Substitutions in a nanobody against a DUF952 domain-containing protein

Target, a DUF952 domain-containing protein from Chloroflexota: MGIILHITSQATWEAARAAGSYQADTLATEGFIHCSTPTQVIGVANGRFRGQTGLTLLCIEETRVRAAVRYEDCDETGQQFPHIYGPLNLDAVTQALPFPPQADGTFALPPLVPSQRGDEAA

Starting nanobody, numbered sequentially along its chain: QVQLVESGGGLVQPGGSLRLSCVASGFTLSRGIMNWFRQAPGKEREFVAGVKLWNGNTYYADSVKGRFTVSRDDAKNTVYLQMNSLKPEDTGVYYCKRSLWLTGEDLWGQGTQVTVSS

A model of the two together, with the target as the first chain:
Amino acid sequence: MGIILHITSQATWEAARAAGSYQADTLATEGFIHCSTPTQVIGVANGRFRGQTGLTLLCIEETRVRAAVRYEDCDETGQQFPHIYGPLNLDAVTQALPFPPQADGTFALPPLVPSQRGDEAA
Amino acid sequence: QVQLVESGGGLVQPGGSLRLSCVASGFTLSRGIMNWFRQAPGKEREFVAGVKLWNGNTYYADSVKGRFTVSRDDAKNTVYLQMNSLKPEDTGVYYCKRSLWLTGEDLWGQGTQVTVSS
Repeated sequence: MGIILHITSQATWEAARAAGSYQADTLATEGFIHCSTPTQVIGVANGRFRGQTGLTLLCIEETRVRAAVRYEDCDETGQQFPHIYGPLNLDAVTQALPFPPQADGTFALPPLVPSQRGDEAA
Repeated sequence: QVQLVESGGGLVQPGGSLRLSCVASGFTLSRGIMNWFRQAPGKEREFVAGVKLWNGNTYYADSVKGRFTVSRDDAKNTVYLQMNSLKPEDTGVYYCKRSLWLTGEDLWGQGTQVTVSS
């Protein structure tokens, strides 16, 4: 278990901070919040979010999530993605990072915790 | 080449029933999520019910729980919405939508009119 990632808009994240929990629109229409592992997230970003601005990348400590986390292959791609089946408690979110597209509209993974200058012991 | 076509709408009295169909062409009902939405005149489109195509689990808006049922027939590549105990508030154009996560592709049908009138 480790860090899982969620792409959302800055506006949605700000509203969640004010409300005290994060509830993606997909909770109503799918029953869970879509997440990705660090190795999966750029593929999702480039496929779903290409060129979009105003995005925030939430870094989530999976063991702190109160709702059930299930790994599922909803698109039958051979990859299992983490899904949070309920509201996301904010104390599970360890970072909220700006997530802008690059000049060509694709995304690069920003430094994650503990991403200090050149100190990558973990 | 891919499309969704809804049918089965019509005029019905309060308390009546209708069964809507959403027929998929160009793909099979094994990937992603199929949702039903509805839109009354002058209002925003709202979620009604859906099914996770990879495992068959169904889910419903509170306003339709116990009255509406989603089912599927894979041999006919069709998802159904059985609507029972219809109310005037259920009036609107009903749309089906298939969503894939990894690509962000949404596919909408053209909609079918449901009118519940006393």

All structures and changes in binding described here were computed from predicted interfaces, not measured.

1. The starting nanobody served as the first template and received G32→E + L100→P. G32 in CDR1 had formed a backbone hydrogen bond with target C74, while L100 in CDR3 had lain against target D75 and bonded through its backbone to target R48. The mutant was a far poorer predicted binder and could not be placed reliably on the target. Glutamate may have crowded the close backbone pairing, or proline may have distorted CDR3.

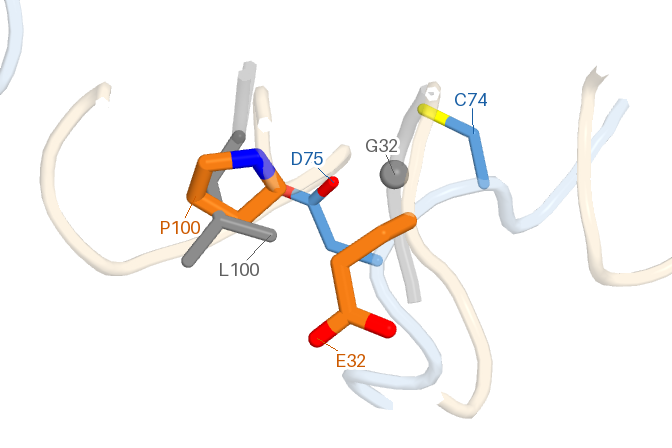
G32→E + L100→P is overlaid on the template's pose, with old side chains gray, new ones orange, and target C74 and D75 blue. Dashes in these pictures mark polar contacts in a single prediction; the discussion ignores those that don't recur across predictions.

2. In S30→K + K52→A, the CDR1 serine had grazed target E76, and the CDR2 lysine had rested on target F32 and hydrogen-bonded to target Y85. Predicted binding was essentially unchanged, and the template was kept. K30 formed a salt bridge with target E76, but A52 made no lasting contact, and hydrogen bonds to target T29 disappeared. The gains and losses may have cancelled.

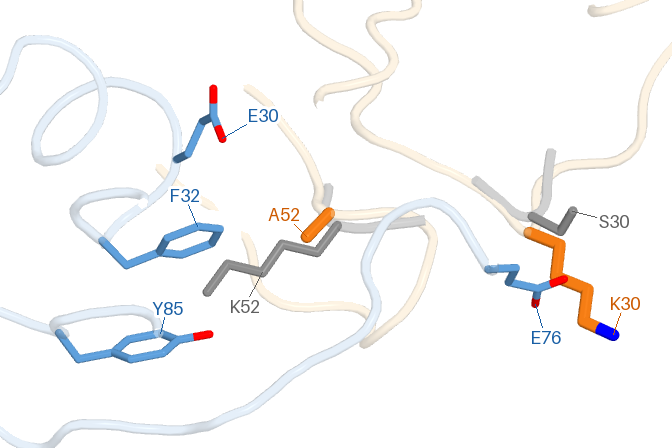
S30→K + K52→A is shown with target E30, F32, E76 and Y85.

3. S30→R + T103→E changed two peripheral residues: S30 had brushed target E76, and T103 in CDR3 had brushed target G47 and R48. This gave a better predicted binder, which became the template. R30 lay against target E76 in a salt bridge, E103 only skimmed target R48, and binder K52 lost its bond to target Y85. The new charge pair was the likeliest benefit, although neither substitution was tested alone.

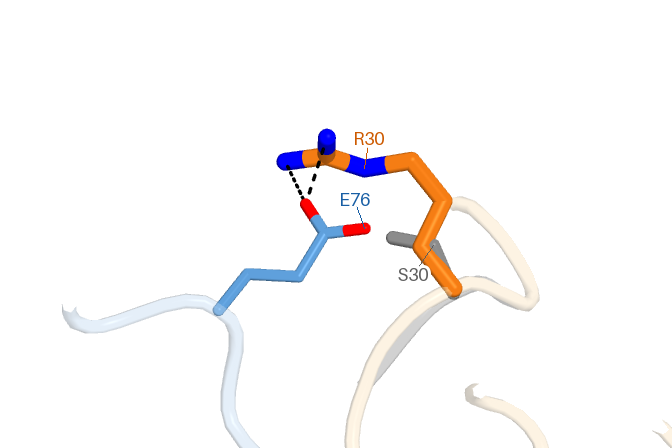
S30→R is shown beside target E76.

4. Next came R31→Y + Y59→R. R31 in CDR1 had contacted target D75 and E76, bonding to the backbone of the former. Y59 in CDR2 had done likewise with target T29 and E30. The result was a poorer predicted binder. Y31 kept the packing without the hydrogen bond, R59 bonded instead to the backbone of target L27 and A28, and binder R30 packed less against target E76. The new bonds apparently did not repay these losses.

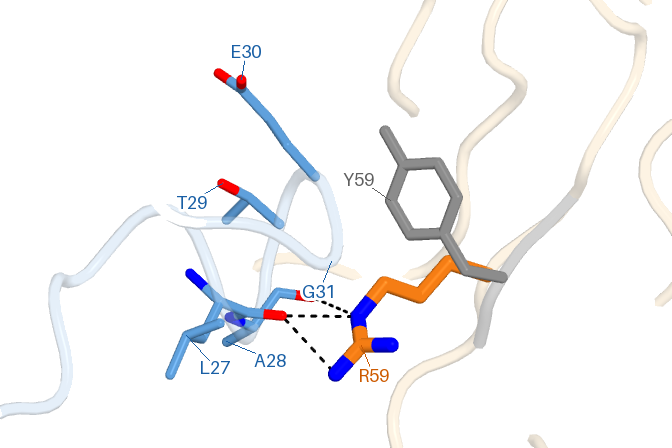
Y59→R is shown with target L27 through G31.

5. I33→T + W54→G altered a CDR1 isoleucine that had touched target E30 and a CDR2 tryptophan that had covered target F32, E72 and C74. The template remained the better predicted binder. T33 scarcely reached target E30, and G54 had no stable contact. Losing the broad indole surface probably mattered, though the smaller, more polar threonine may have contributed.

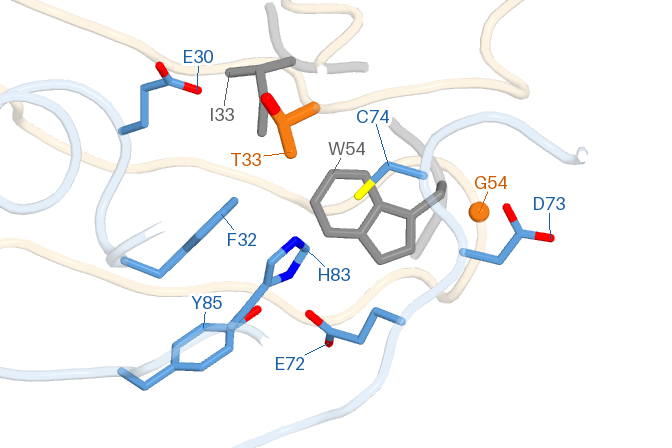
I33→T + W54→G is shown with target residues including E30, F32, E72 and C74.

6. R30→A + R31→Y replaced both CDR1 arginines, which had supplied the salt bridge to target E76 and a hydrogen bond to the backbone of target D75. A far poorer predicted binder resulted, with no dependable bound arrangement. Removing positive charge beside this acidic stretch of the target was a plausible cause.

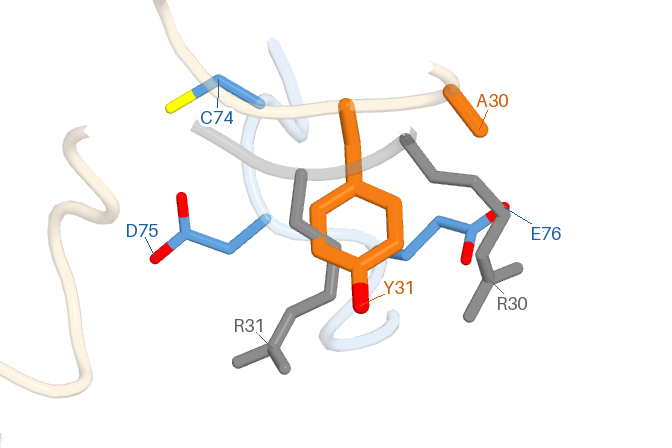
R30→A + R31→Y is shown with target C74, D75 and E76.

7. Three substitutions were combined in K52→F + L102→F + E103→R. K52 had rested on target F32, and E103 had grazed target R48. L102 in CDR3 had touched target T77 and F81 and bonded through its backbone to target D75. The mutant was a poorer predicted binder. Both phenylalanines made wider contact, but binder L100 lost its bond to target R48. Charge may have outweighed packing, since a cation was removed near target E30 and another added near target R48.

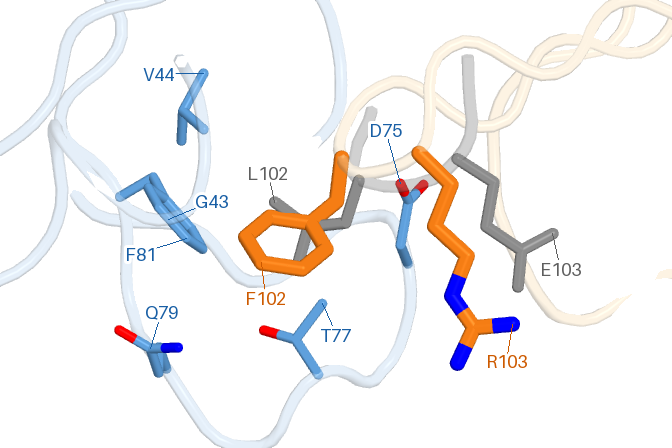
L102→F + E103→R is shown with target residues including V44, D75, T77 and F81.

8. R30→K + G32→R changed the partner of target E76 and the glycine paired with the backbone of target C74. This was a much poorer predicted binder, whose position on the target was uncertain. Because lysine had formed the salt bridge in mutant 2, suspicion fell mainly on the bulky arginine at binder position 32.

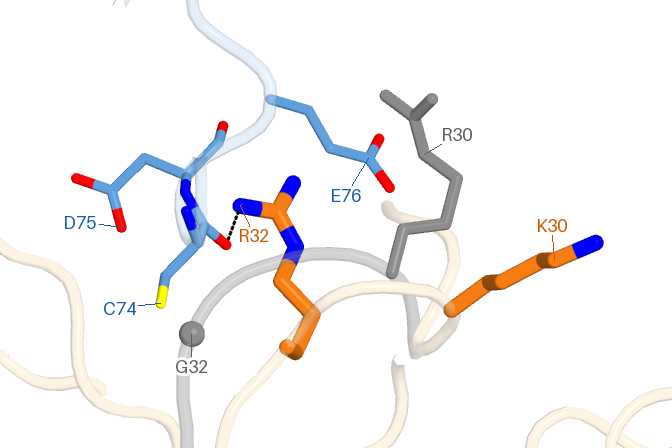
R30→K + G32→R is shown with target C74, D75 and E76.

9. Within CDR3, L100→G + G104→Y replaced the leucine that had engaged target D75 and R48 and a glycine lightly touching target G47. The mutant proved a far poorer predicted binder and gave no trustworthy complex. Adding flexibility at one site and bulk at another may have changed the loop's shape.

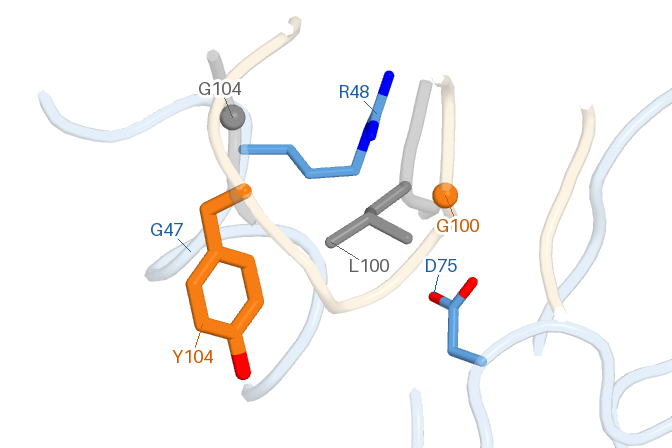
L100→G + G104→Y is shown with target G47, R48 and D75.

10. G32→A + L100→D again altered the residues bonded to target C74 and R48, respectively. The outcome was a far poorer predicted binder with no reliable placement. Even a methyl group may have been too large at binder position 32, and aspartate would have put a negative charge where leucine had lain against target D75. Either could have been responsible.

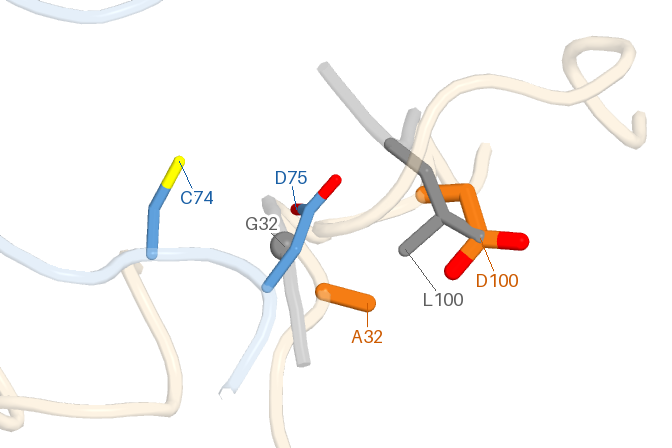
G32→A + L100→D is overlaid on the template's pose beside target C74 and D75.

11. In N55→Y + L102→I, the CDR2 asparagine had just reached target E72, while the leucine had touched target T77 and F81 and bonded to target D75. The pair made a far poorer predicted binder, and its docking was unresolved. Isoleucine branches next to the backbone and might have disturbed that bond, or the tyrosine might not have fitted.

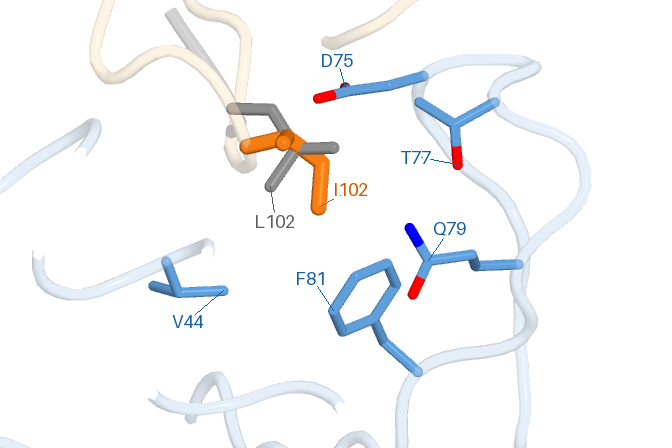
L102→I is shown with target V44, D75, T77, Q79 and F81.

12. K52→R + G104→M replaced the lysine on target F32 and the glycine near target G47. The mutant was a better predicted binder and was adopted as the template. R52 lay against target F32 and Y85 and hydrogen-bonded to the backbone of target E30. M104 met target R48, and binder W54 gained a bond to target E72. Arginine's flat, hydrogen-donating tip probably suited this aromatic and polar site, though methionine's added packing could have shared the credit.

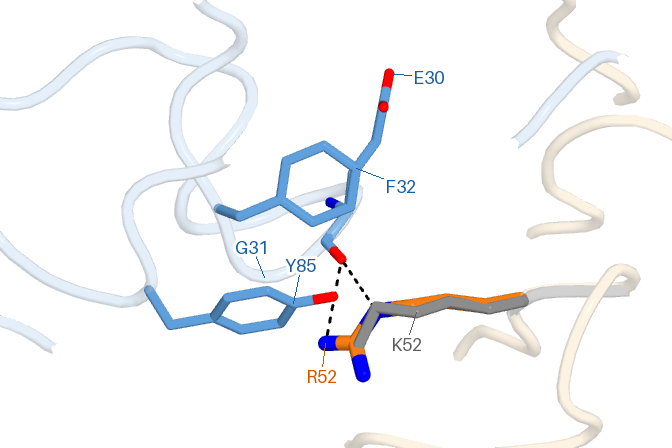
K52→R is shown with target E30, G31, F32 and Y85.

13. G32→N + N35→Y + R52→N changed residues that had hydrogen-bonded to the target backbone at C74, T29 and E30, respectively. The mutant was a far poorer predicted binder, lacking a credible bound structure. Such bonds demand precise spacing, which any of the three substitutions could have upset.

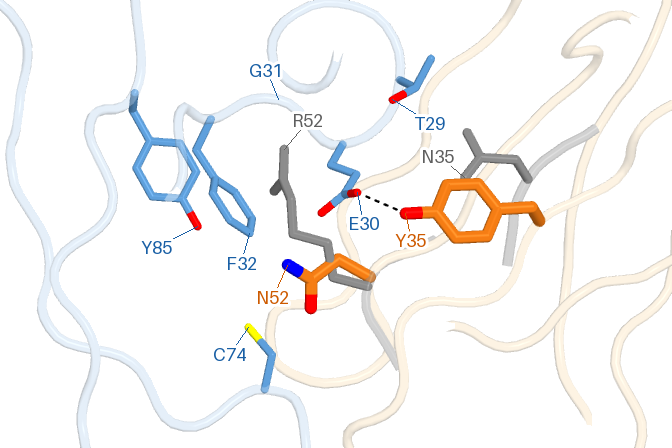
N35→Y + R52→N is shown with target residues including T29, E30, F32 and Y85.

14. With I33→T + R52→F, both original residues had contacted target E30, and the arginine had also covered target F32 and Y85. A far poorer predicted binder emerged, with no settled orientation. Phenylalanine could not donate arginine's hydrogen bond, and threonine offered less nonpolar surface. Each had appeared in an earlier poorer mutant, but never alone.

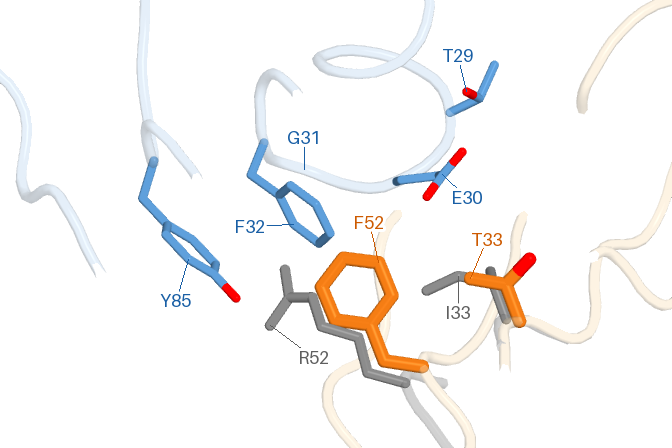
I33→T + R52→F is shown with target T29 through F32 and Y85.

15. I33→W + R52→H + L100→D altered the same neighbors of target E30, along with the leucine against target D75. This too was a far poorer predicted binder, and its contacts could not be assigned with confidence. Crowding by tryptophan, histidine's shorter reach and repulsion between aspartates were all possible causes.

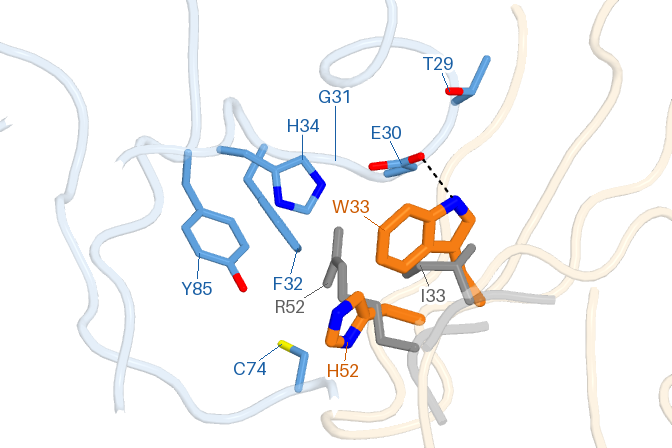
I33→W + R52→H is shown with target residues including E30, F32, H34 and Y85.

16. S99→R + L102→F changed a CDR3 serine that had skimmed target E30 and the leucine that now touched target V44 while bonding to target D75. The mutant was about as good a predicted binder as the template, which was retained. R99 formed a salt bridge with target E30, and F102 spread onto target T77 and F81. However, R99 also approached the positive target R48, which lost its bond to binder L100, perhaps offsetting the gains.

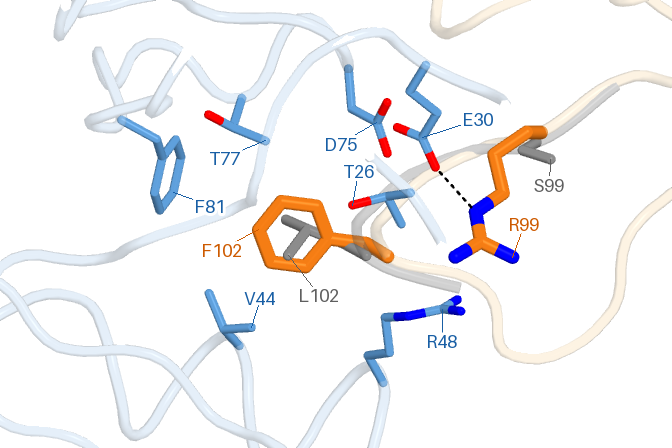
S99→R + L102→F is shown with target residues including E30, V44, R48 and F81.

17. In I33→V + N57→G + D106→E, only the isoleucine had made steady contact, against target E30; N57 in CDR2 and D106 in CDR3 had made none. The combination yielded a better predicted binder and became the template. V33 kept its contact, while G57 and E106 still had no lasting partner. Binder N55 gained a hydrogen bond to target E72, but L100 and E103 in the binder lost backbone bonds to target R48. The contacts did not clearly explain the improvement.

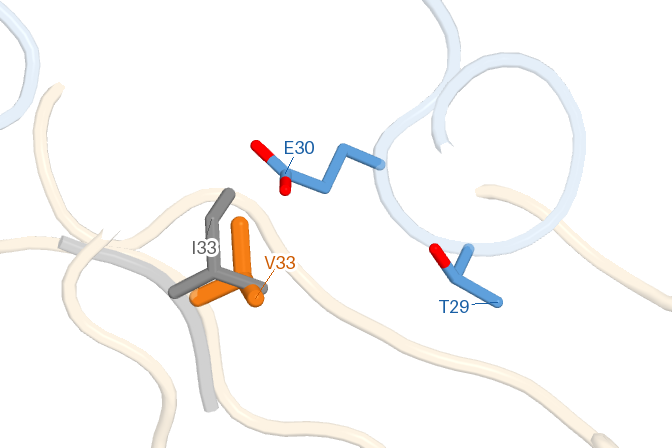
I33→V is shown with target T29 and E30.

18. R31→Q + Y59→K replaced the arginine against target D75 and E76 and the tyrosine that had covered target T29 and E30 and bonded to the former's backbone. The mutant was a poorer predicted binder. Q31 preserved the packing and bonded to the backbone of target D75, whereas K59 touched only target A28. Loss of the tyrosine's contacts was a likely cost, possibly alongside loss of the arginine's charge.

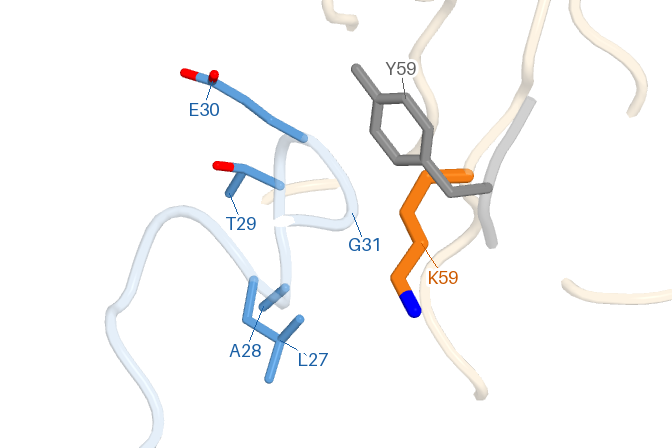
Y59→K is shown with target L27 through G31.

19. Y59→R + L100→I changed that tyrosine on target T29 and E30 and the leucine on target D75. Compared with the template, it was a poorer predicted binder. I100 kept its contact, but R59 shifted its bonding to the backbone of target L27 and A28, and binder W54 and N55 lost their bonds to target E72. Together with mutants 4 and 18, this suggested that a flexible cation was a poor replacement for the aromatic ring.

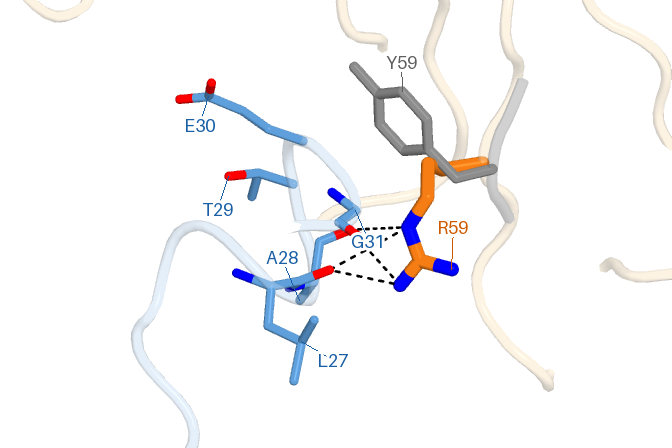
Y59→R is shown beside target L27, A28, T29, E30 and G31.

Mutant 17 was the best design overall, a far better predicted binder than the starting nanobody, with a confidently modelled interface. It carried S30→R + I33→V + K52→R + N57→G + T103→E + G104→M + D106→E.

Final sequence: QVQLVESGGGLVQPGGSLRLSCVASGFTLRRGVMNWFRQAPGKEREFVAGVRLWNGGTYYADSVKGRFTVSRDDAKNTVYLQMNSLKPEDTGVYYCKRSLWLEMEELWGQGTQVTVSS

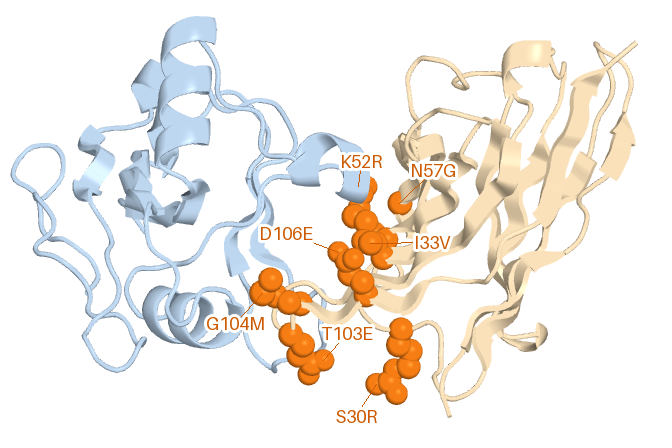
The final complex is shown with the target pale blue, the binder pale orange, and side chains that differ from the start as orange spheres.

The predictions favored the following features, although every substitution was made in combination and individual roles remained inferences. In CDR1, they favored positive R30 and R31 beside target D75 and E76, glycine at position 32 for backbone pairing with target C74, and a modest aliphatic residue at position 33 against target E30. In CDR2, they favored arginine at position 52 against target F32 and Y85, a broad aromatic W54 over target F32, E72 and C74, and tyrosine at position 59 on target T29 and E30. Binder N35 and framework F47 also engaged target T29.

In CDR3, the favored design set nonpolar L100, W101, L102 and M104 against target H34, V44, R48 and D75, with backbone hydrogen bonds to the last two. W101 was central to these contacts but was never varied. The predictions argued against any side chain at binder position 32, stripping the CDR1 charges, or replacing Y59 with a cation. Proline, glycine or aspartate at binder position 100 appeared only in far poorer predicted binders, and extra aromatic contact at positions 52 or 102 brought no predicted gain in the combinations tried.